# Antibody variants against NAD(P)H-quinone oxidoreductase subunit O

On subunit O of the NAD(P)H-quinone oxidoreductase from Synechococcus elongatus, this antibody Fv covers a short helix, the charged loop that follows it, and a neighbouring patch of strands with a proline-rich loop.

Target sequence: MAAALKKGSLVRAIAEQLQGSVELLASDGRIPSYVLETNGEILDIKGDYALVRFSRPTPNVWLRLDQLQSAA

Starting design: VH: QVQLVQSGAEVKKPGASVKVSCKASGYTFTESLINWMRQAPGQGLEWMGWILPINGLTTYADKFQGRVTFTLDTSISTAYMELSRLRSDDTAVYYCARVNHIDDEDIFLTDIWGQGTLVTVSS VL: DVVMTQSPLSLPVTLGQPASISCRSSQSLVDGEGFNYLHWYLQKPGQSPQLLIYLASNRFSGVPDRFSGSGSGTDFTLKISRVEAEDVGVYYCMQAFQGPKTFGQGTKLEIK

Predicted complex (target, then binder):
């Protein structure tokens, strides 16, 4: 059973869930390709959305919680 | 024609609140994000936060947390910024601006700004 | 917060001559793919800001090719190869990499 996602959780983006997502507009500038290829850490949660920092230097990336899976 | 049209200038006393409107036209309101900025007289620009029209998600800069509220009326494609407990140093021109996706590139930019709303706070 | 420092703050320029504006950030603005999240805006007198350069070096649509941006990491430069009267205004750099978006103090360009 996967633990509930919270601030500090290690996560991975679910690539097929990102298609056509309007929430990507909340992310700054662009979405680096390694967002789909590396683990990230949840820095903050607002409603159904998480701010995620990935293992390489990343801009602010906001994703829905249902676009993320635990990487722990 | 993509446009953000803001409400008119306001004069307020310290301790009051102000609500600035920002009406969007020429694009689908729920397919963008709205940034709010301000510019005190003779000063630079300051980011206040954003609101996402599709679901109402907001982020406020720490400086304004607890005094500012962003709201929407999507039926008229309008965003609002309300700033409470006004002080004289809140005198500024307040701007809304949209984030747009560049169709040929996967890039998101703040490209269209409203005309600005002067809020003057004086005793 | 990322602090953005512009220099000079006032830039009088002879019409037709080049101009250069520096912007320095307190933290790196480059991602793991080499993109720099630094944008330049011009605010002409009495107008709202308009986007000039995005991601450090890309001219926005409709911006004349006499404007160019360069730099990476923490040091960025906006250049105008030949200043025209319509270039008068205040130039701002803005970072959109991490934390709250923050602007430089502005550089006021004037024709002398």
């Amino acid at each position: 059973m996967a633990a509930a996602l919270k601030k500090g959780s290690l996560v991975r983006a679910i690539a097929e869930q990102l298609q056509g997502s309007v929430e990507l507009l909340a992310s700054d500038g662009r979405i680096p390709s390694y967002v789909l290829e590396t683990n990230g850490e949840i820095l903050d949660i607002k409603g159904d959305y998480a701010l995620v920092r990935f293992s390489r230097p990343t801009p602010n990336v906001w994703l829905r919680l249902d676009q993320l899976q635990s990487a722990a | 024609q993509v446009q953000l049209v803001q409400s008119g200038a306001e004069v307020k006393k310290p301790g009051a609140s102000v609500k600035v409107s920002c009406k969007a036209s020429g694009y689908t309101f729920t397919e963008s994000l709205i940034n709010w900025m301000r510019q005190a007289p003779g000063q630079g620009l300051e980011w206040m936060g954003w609101i996402l029209p599709i679901n109402g998600l907001t982020t406020y800069a720490d400086k304004f947390q607890g005094r500012v509220t962003f709201t929407l009326d999507t039926s008229i494609s309008t965003a609002y910024m309300e700033l409470s407990r006004l002080r004289s140093d809140d005198t500024a021109v307040y701007y809304c601006a949209r984030v747009n996706h560049i169709d040929d590139e996967d890039i998101f930019l703040t490209d269209i700004w409203g005309q600005g709303t002067l809020v003057t706070v004086s005793s | 917060d990322v602090v953005m420092t512009q220099s000079p703050l006032s830039l009088p320029v002879t019409l037709g001559q080049p101009a250069s504006i520096s912007c320095r950030s307190s933290q790196s603005l480059v991602d793991g793919e080499g993109f720099n999240y630094l944008h330049w805006y011009l605010q002409k007198p009495g107008q709202s800001p308009q986007l000039l350069i995005y991601l450090a070096s890309n001219r926005f649509s409709g911006v004349p090719d006499r404007f160019s941006g360069s730099g990476s990491g923490t040091d960025f430069t906006l250049k105008i190869s030949r200043v025209e009267a319509e270039d008068v205004g205040v130039y701002y750099c803005m970072q959109a990499f991490q934390g709250p978006k923050t602007f430089g103090q502005g550089t006021k360009l004037e024709i002398k």

All structures here are predicted, and the effect of each edit is inferred from the modelled interface rather than measured. Residues are numbered sequentially along each chain, without an antibody numbering scheme. Each candidate is compared with the parent sequence, the best design so far.

1. Heavy-chain H101R joins light-chain A96V + G99L. The histidine grazes target L25, the alanine rests against target D28, and the glycine has no stable partner. The combination is predicted to be neutral and is not kept. Arginine and valine repeat the old contacts, while leucine only brushes target W62, so the added bulk seems to find little to do.

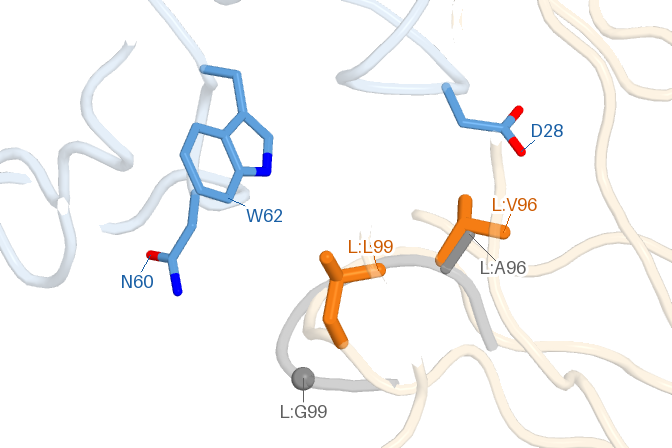
Light-chain A96V + G99L near target D28, N60 and W62, with old side chains gray, new ones orange and target residues blue. Dashes in these pictures mark polar contacts in a single prediction; the description keeps to bonds found in a majority of the models.

2. Heavy-chain T58Y + F108W accompanies light-chain G99H, at the same unengaged glycine. The threonine backbone hydrogen-bonds to target K46; the phenylalanine lies against target L24, L25, R30 and I31, with a backbone bond to G29. The modelled interface is about as good as before, and the parent sequence stands. Tryptophan keeps most of those contacts and histidine reaches target N60, but tyrosine loses the K46 bond. Gains and losses may cancel.

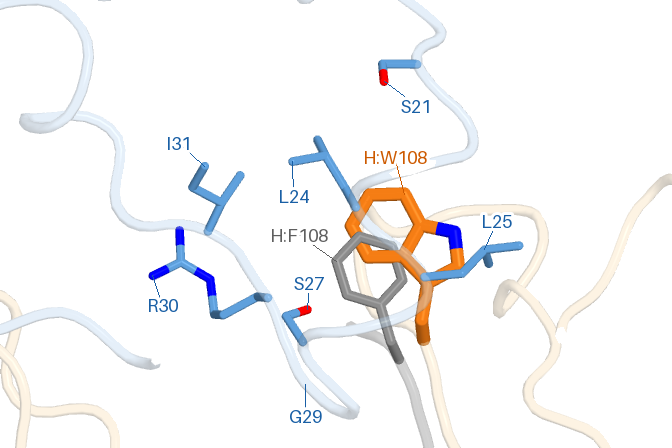
Heavy-chain F108W among target L24, L25, G29, R30 and I31.

3. Heavy-chain T58Q + V99I is combined with light-chain A96V + G99L. The threonine bonds to target K46, the valine grazes target L25, the alanine meets target D28, and the glycine is unengaged. In silico, this candidate performs on a par with the parent sequence, which stays. Glutamine preserves the backbone bond, isoleucine presses on target L25 and D28, and leucine meets target N60. Contacts lost elsewhere may offset these additions.

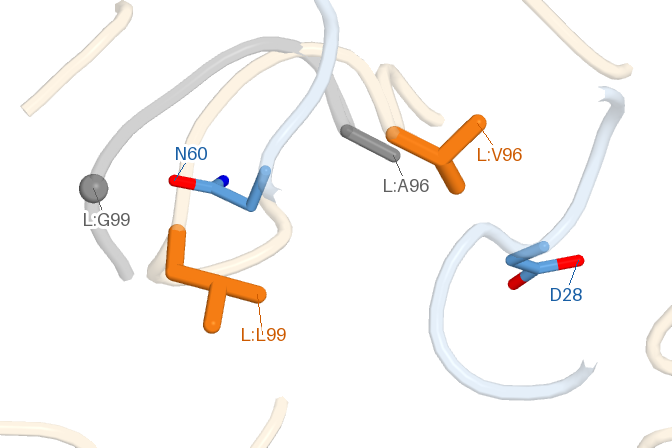
Light-chain A96V + G99L beside target D28 and N60.

4. Heavy-chain L52A shortens a leucine lying against target E23, while light-chain D31Y + G32S + E33D rewrites part of CDR-L1. Both original acids form salt bridges with target R30, and the glycine backbone bonds to target Y34 and P57. The candidate is predicted to bind far worse and is dropped. Its placement is too uncertain to read new contacts. Disturbing the acidic loop around R30 is a plausible cause, though no edit is isolated.

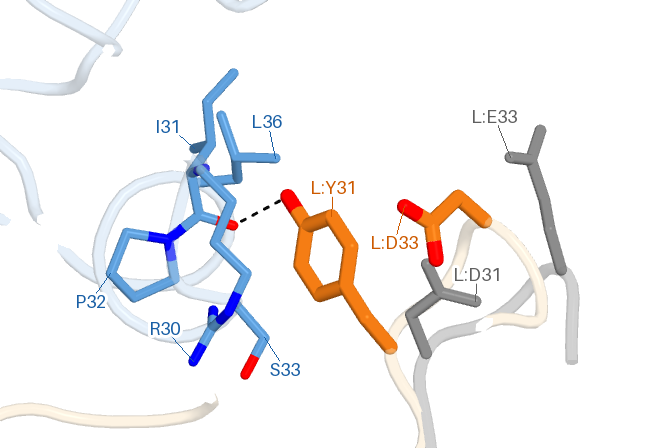
Light-chain D31Y + E33D near target R30, P32 and S33, with the old binder overlaid on the new pose.

5. Heavy-chain L52F + D106W comes with light-chain G32W + E33L. On the target, the leucine touches E23, the aspartate skims G29 and R30, the glycine bonds to Y34 and P57, and the glutamate engages R30 and S33. The modelled interface deteriorates sharply, and the edits are discarded. No reliable pose emerges. Large hydrophobic groups probably suit this polar stretch poorly, and replacing glycine may strain the loop.

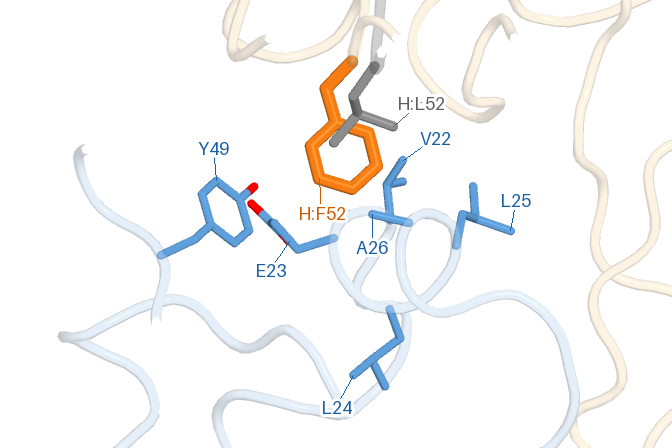
Heavy-chain L52F beside target V22, E23, L25 and Y49.

6. Light-chain D31V alone replaces the aspartate that pairs with target R30 and leans on P32. The edit is predicted to be strongly deleterious and is not kept. The binder cannot be placed with confidence, but this time the effect belongs to one position. Valine has no charge to offer arginine, and its branching near the backbone may also distort the loop.

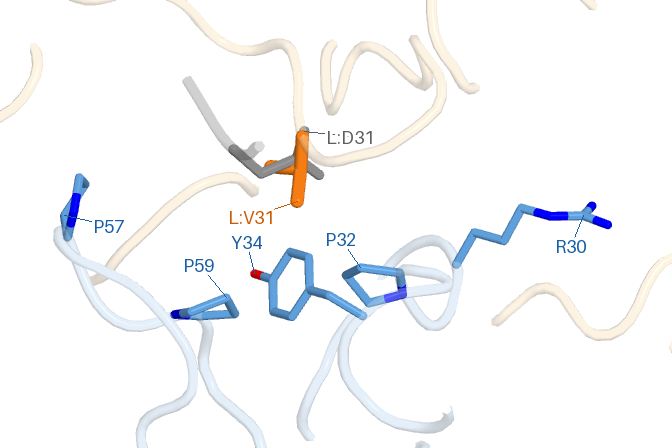
Light-chain D31V with target R30, P32, Y34, P57 and P59.

7. Heavy-chain T59I joins light-chain E33F + K101H. The threonine grazes target K46 and W62, while the glutamate and lysine form salt bridges with target R30 and D28, respectively. This candidate is expected to be a much weaker binder and is set aside. Its new contacts are uncertain. Removing charged partners for both of these loop residues is the likeliest explanation.

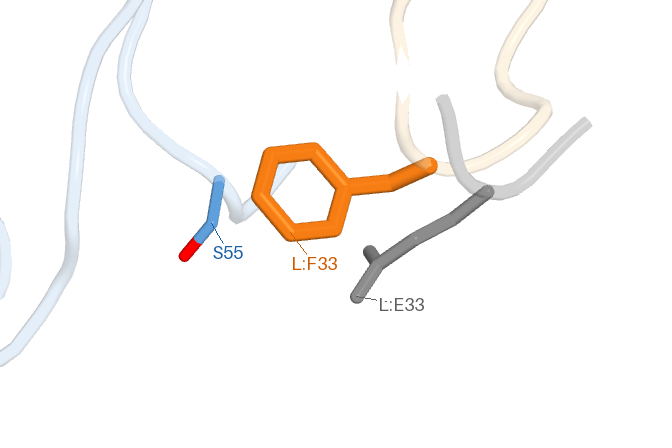
Light-chain E33F near target S55, with the old binder overlaid on the new pose.

8. Light-chain D31F puts an aromatic ring in place of the aspartate at target R30 and P32. It underperforms in silico, so the parent sequence remains. The pose is again unreliable, although the loss is smaller than with valine. Two differently shaped hydrophobic residues both fall short, suggesting that aspartate's charge or polarity matters here.

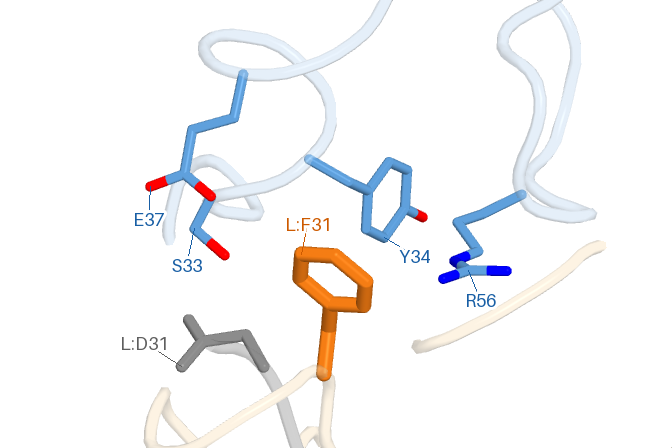
Light-chain D31F near target S33, Y34, E37 and R56, with the old binder overlaid on the new pose.

9. Heavy-chain N55S + H101R is paired with light-chain G99L. The asparagine hydrogen-bonds to target Y49, the histidine skims target L25, and the glycine lacks a partner. Predicted to bind better, this candidate becomes the parent sequence. Serine keeps the Y49 bond with a smaller side chain, arginine bonds to the backbone of target S21, and leucine settles against target N60. Candidate 1 shared the last two edits, so the difference may come from adding the serine or from leaving light-chain A96 unchanged.

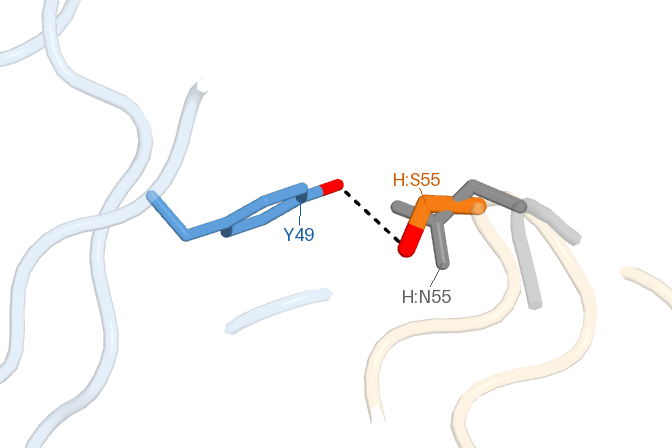
Heavy-chain N55S beside target Y49.

10. Heavy-chain I54V + L57V accompanies light-chain Y37Q + Q98S. On the target, the isoleucine meets V22, the leucine spans K46, Y49 and W62, and the glutamine grazes T58 and N60. The tyrosine lies across target G29, R30 and P59 and bonds to the R30 backbone. The set is predicted to be highly deleterious and is dropped. Light-chain Q37 keeps that bond but covers only P59, and heavy-chain V57 retains only Y49. Trimming several side chains probably leaves the interface underfilled.

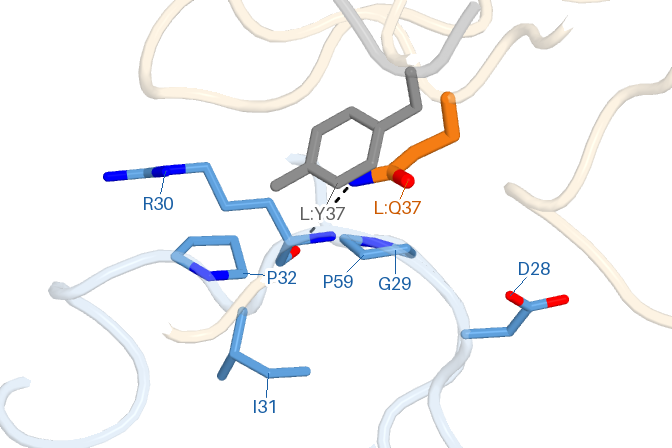
Light-chain Y37Q among target D28, G29, R30 and P59.

11. The edits are heavy-chain T59I + V99T + R101H + F108Y. On the target, the threonine skims K46 and W62, the valine meets L25, the arginine bonds to S21, and the phenylalanine covers L24, L25 and R30. The modelled interface improves slightly, and all four edits are carried forward. Isoleucine now rests on W62, while tyrosine keeps both leucines and the backbone bond to target G29. The restored histidine gives up the S21 bond, which therefore seems dispensable. Hydrophobic contact with W62 may help, but the small gain cannot be assigned to one edit.

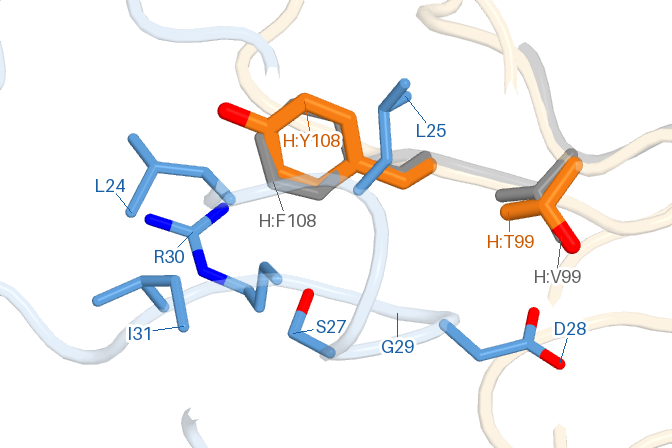
Heavy-chain V99T + F108Y near target L24, L25, D28, G29 and R30.

12. Heavy-chain L52H + L57I comes with light-chain Y37M. The first leucine touches target E23 and Y49, the second touches target K46 and Y49, and the tyrosine covers target G29, R30 and P59. The candidate underperforms badly in silico and is not kept. There is no dependable pose to inspect. Methionine cannot reproduce tyrosine's flat ring or hydroxyl, which would fit candidate 10, although both candidates also alter heavy-chain L57.

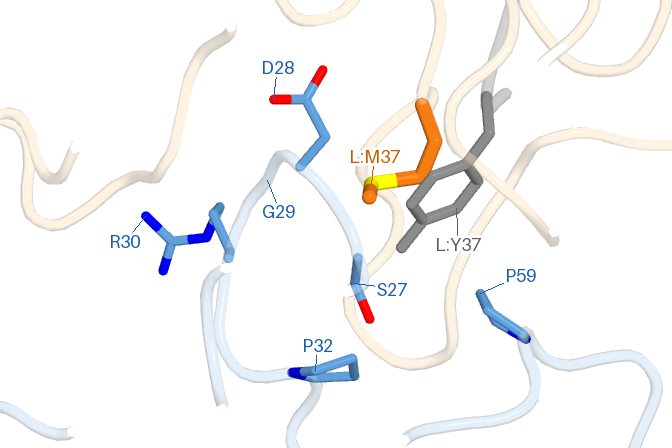
Light-chain Y37M with target D28, G29, R30 and P59.

13. Heavy-chain I54Y alone changes the isoleucine resting on target V22. The result is expected to be a much stronger binder and becomes the parent sequence. Tyrosine touches the same valine, and heavy-chain L52 trades target Y49 for V22. A broad ring may cover this end of the helix better, though such modest contact changes do not fully explain so large a gain.

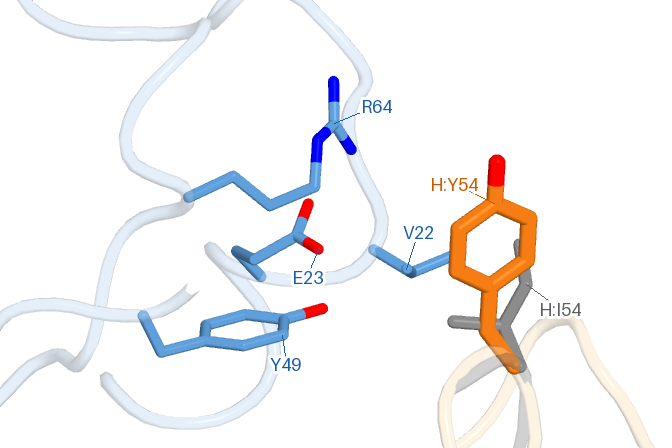
Heavy-chain I54Y near target V22, E23, Y49 and R64.

14. Heavy-chain T58Q replaces the threonine whose backbone bonds to target K46. The edit is predicted to be neutral and is left out. Glutamine makes the same bond, as in candidate 3. Because the contact uses the main chain, side-chain identity probably matters little.

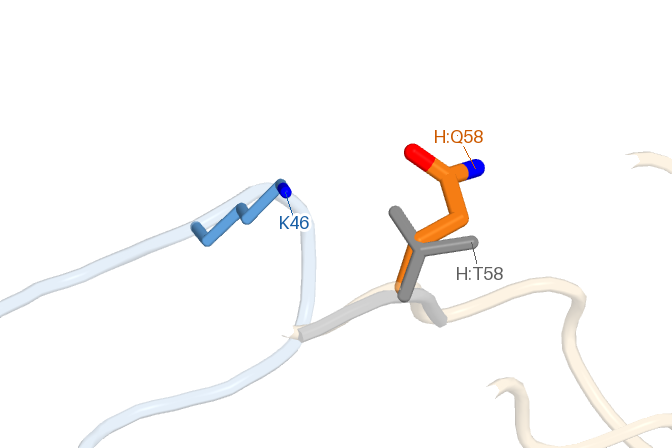
Heavy-chain T58Q beside target K46.

15. Heavy-chain L57F joins light-chain V30Y + L55A + A96H. The heavy-chain leucine spans target K46, Y49 and W62. In the light chain, the valine grazes target P57, the leucine meets target G29, and the alanine meets target D28. The modelled interface deteriorates greatly, so the parent sequence stays. Phenylalanine keeps the old partners and histidine bonds to the backbone of target A26 and D28. However, light-chain A55 no longer reaches G29, and heavy-chain L33 and L52 lose contacts with the target helix. Added bulk may be displacing that helix, at a cost the new hydrogen bonds do not repay.

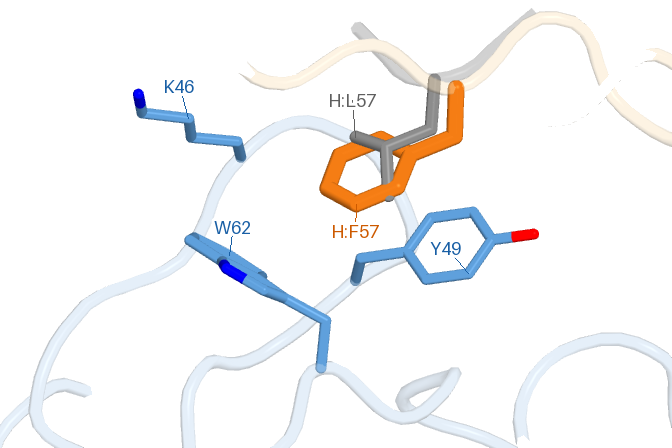
Heavy-chain L57F with target K46, Y49 and W62.

The best design is candidate 13, which is predicted to bind far better than the start. It carries heavy-chain I54Y + N55S + T59I + V99T + F108Y and light-chain G99L.

Final design: VH: QVQLVQSGAEVKKPGASVKVSCKASGYTFTESLINWMRQAPGQGLEWMGWILPYSGLTIYADKFQGRVTFTLDTSISTAYMELSRLRSDDTAVYYCARTNHIDDEDIYLTDIWGQGTLVTVSS VL: DVVMTQSPLSLPVTLGQPASISCRSSQSLVDGEGFNYLHWYLQKPGQSPQLLIYLASNRFSGVPDRFSGSGSGTDFTLKISRVEAEDVGVYYCMQAFQLPKTFGQGTKLEIK

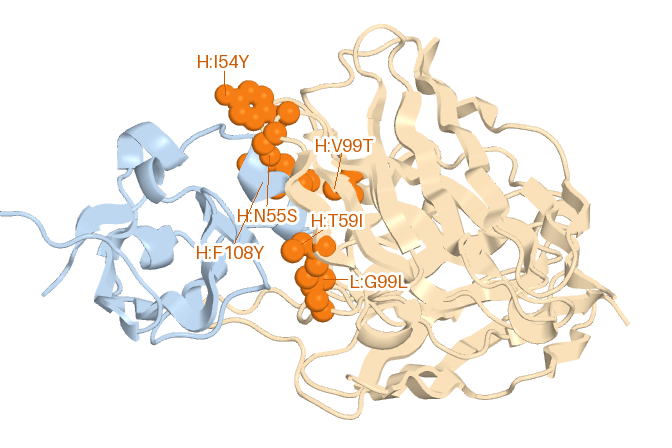
The whole final complex, with the target pale blue, the binder pale orange, and side chains that differ from the start as orange spheres.

At the target's charged loop, the predictions favor retaining light-chain D31, G32, E33, Y37 and K101: two acids flanking a glycine, a hydrogen-bonding aromatic ring, and a positive partner for target D28. Only D31 is tested alone. The final model no longer shows salt bridges to target R30, so the acids may matter for loop shape or general charge complementarity.

Over the target helix and strands, the clearest preference is for tyrosine at heavy-chain 54, against target V22. Evidence from combined edits also favors leucines at heavy-chain 52 and 57, a small hydrogen-bonding residue at heavy-chain 55, and aliphatic side chains at heavy-chain 59 and light-chain 99. Heavy-chain 108 accepts each aromatic residue tried, and heavy-chain 58 appears tolerant.

The predictions argue against hydrophobic replacements for the light-chain acids, against trimming several contact residues at once, and against adding hydrogen bonds at the expense of packing on the helix.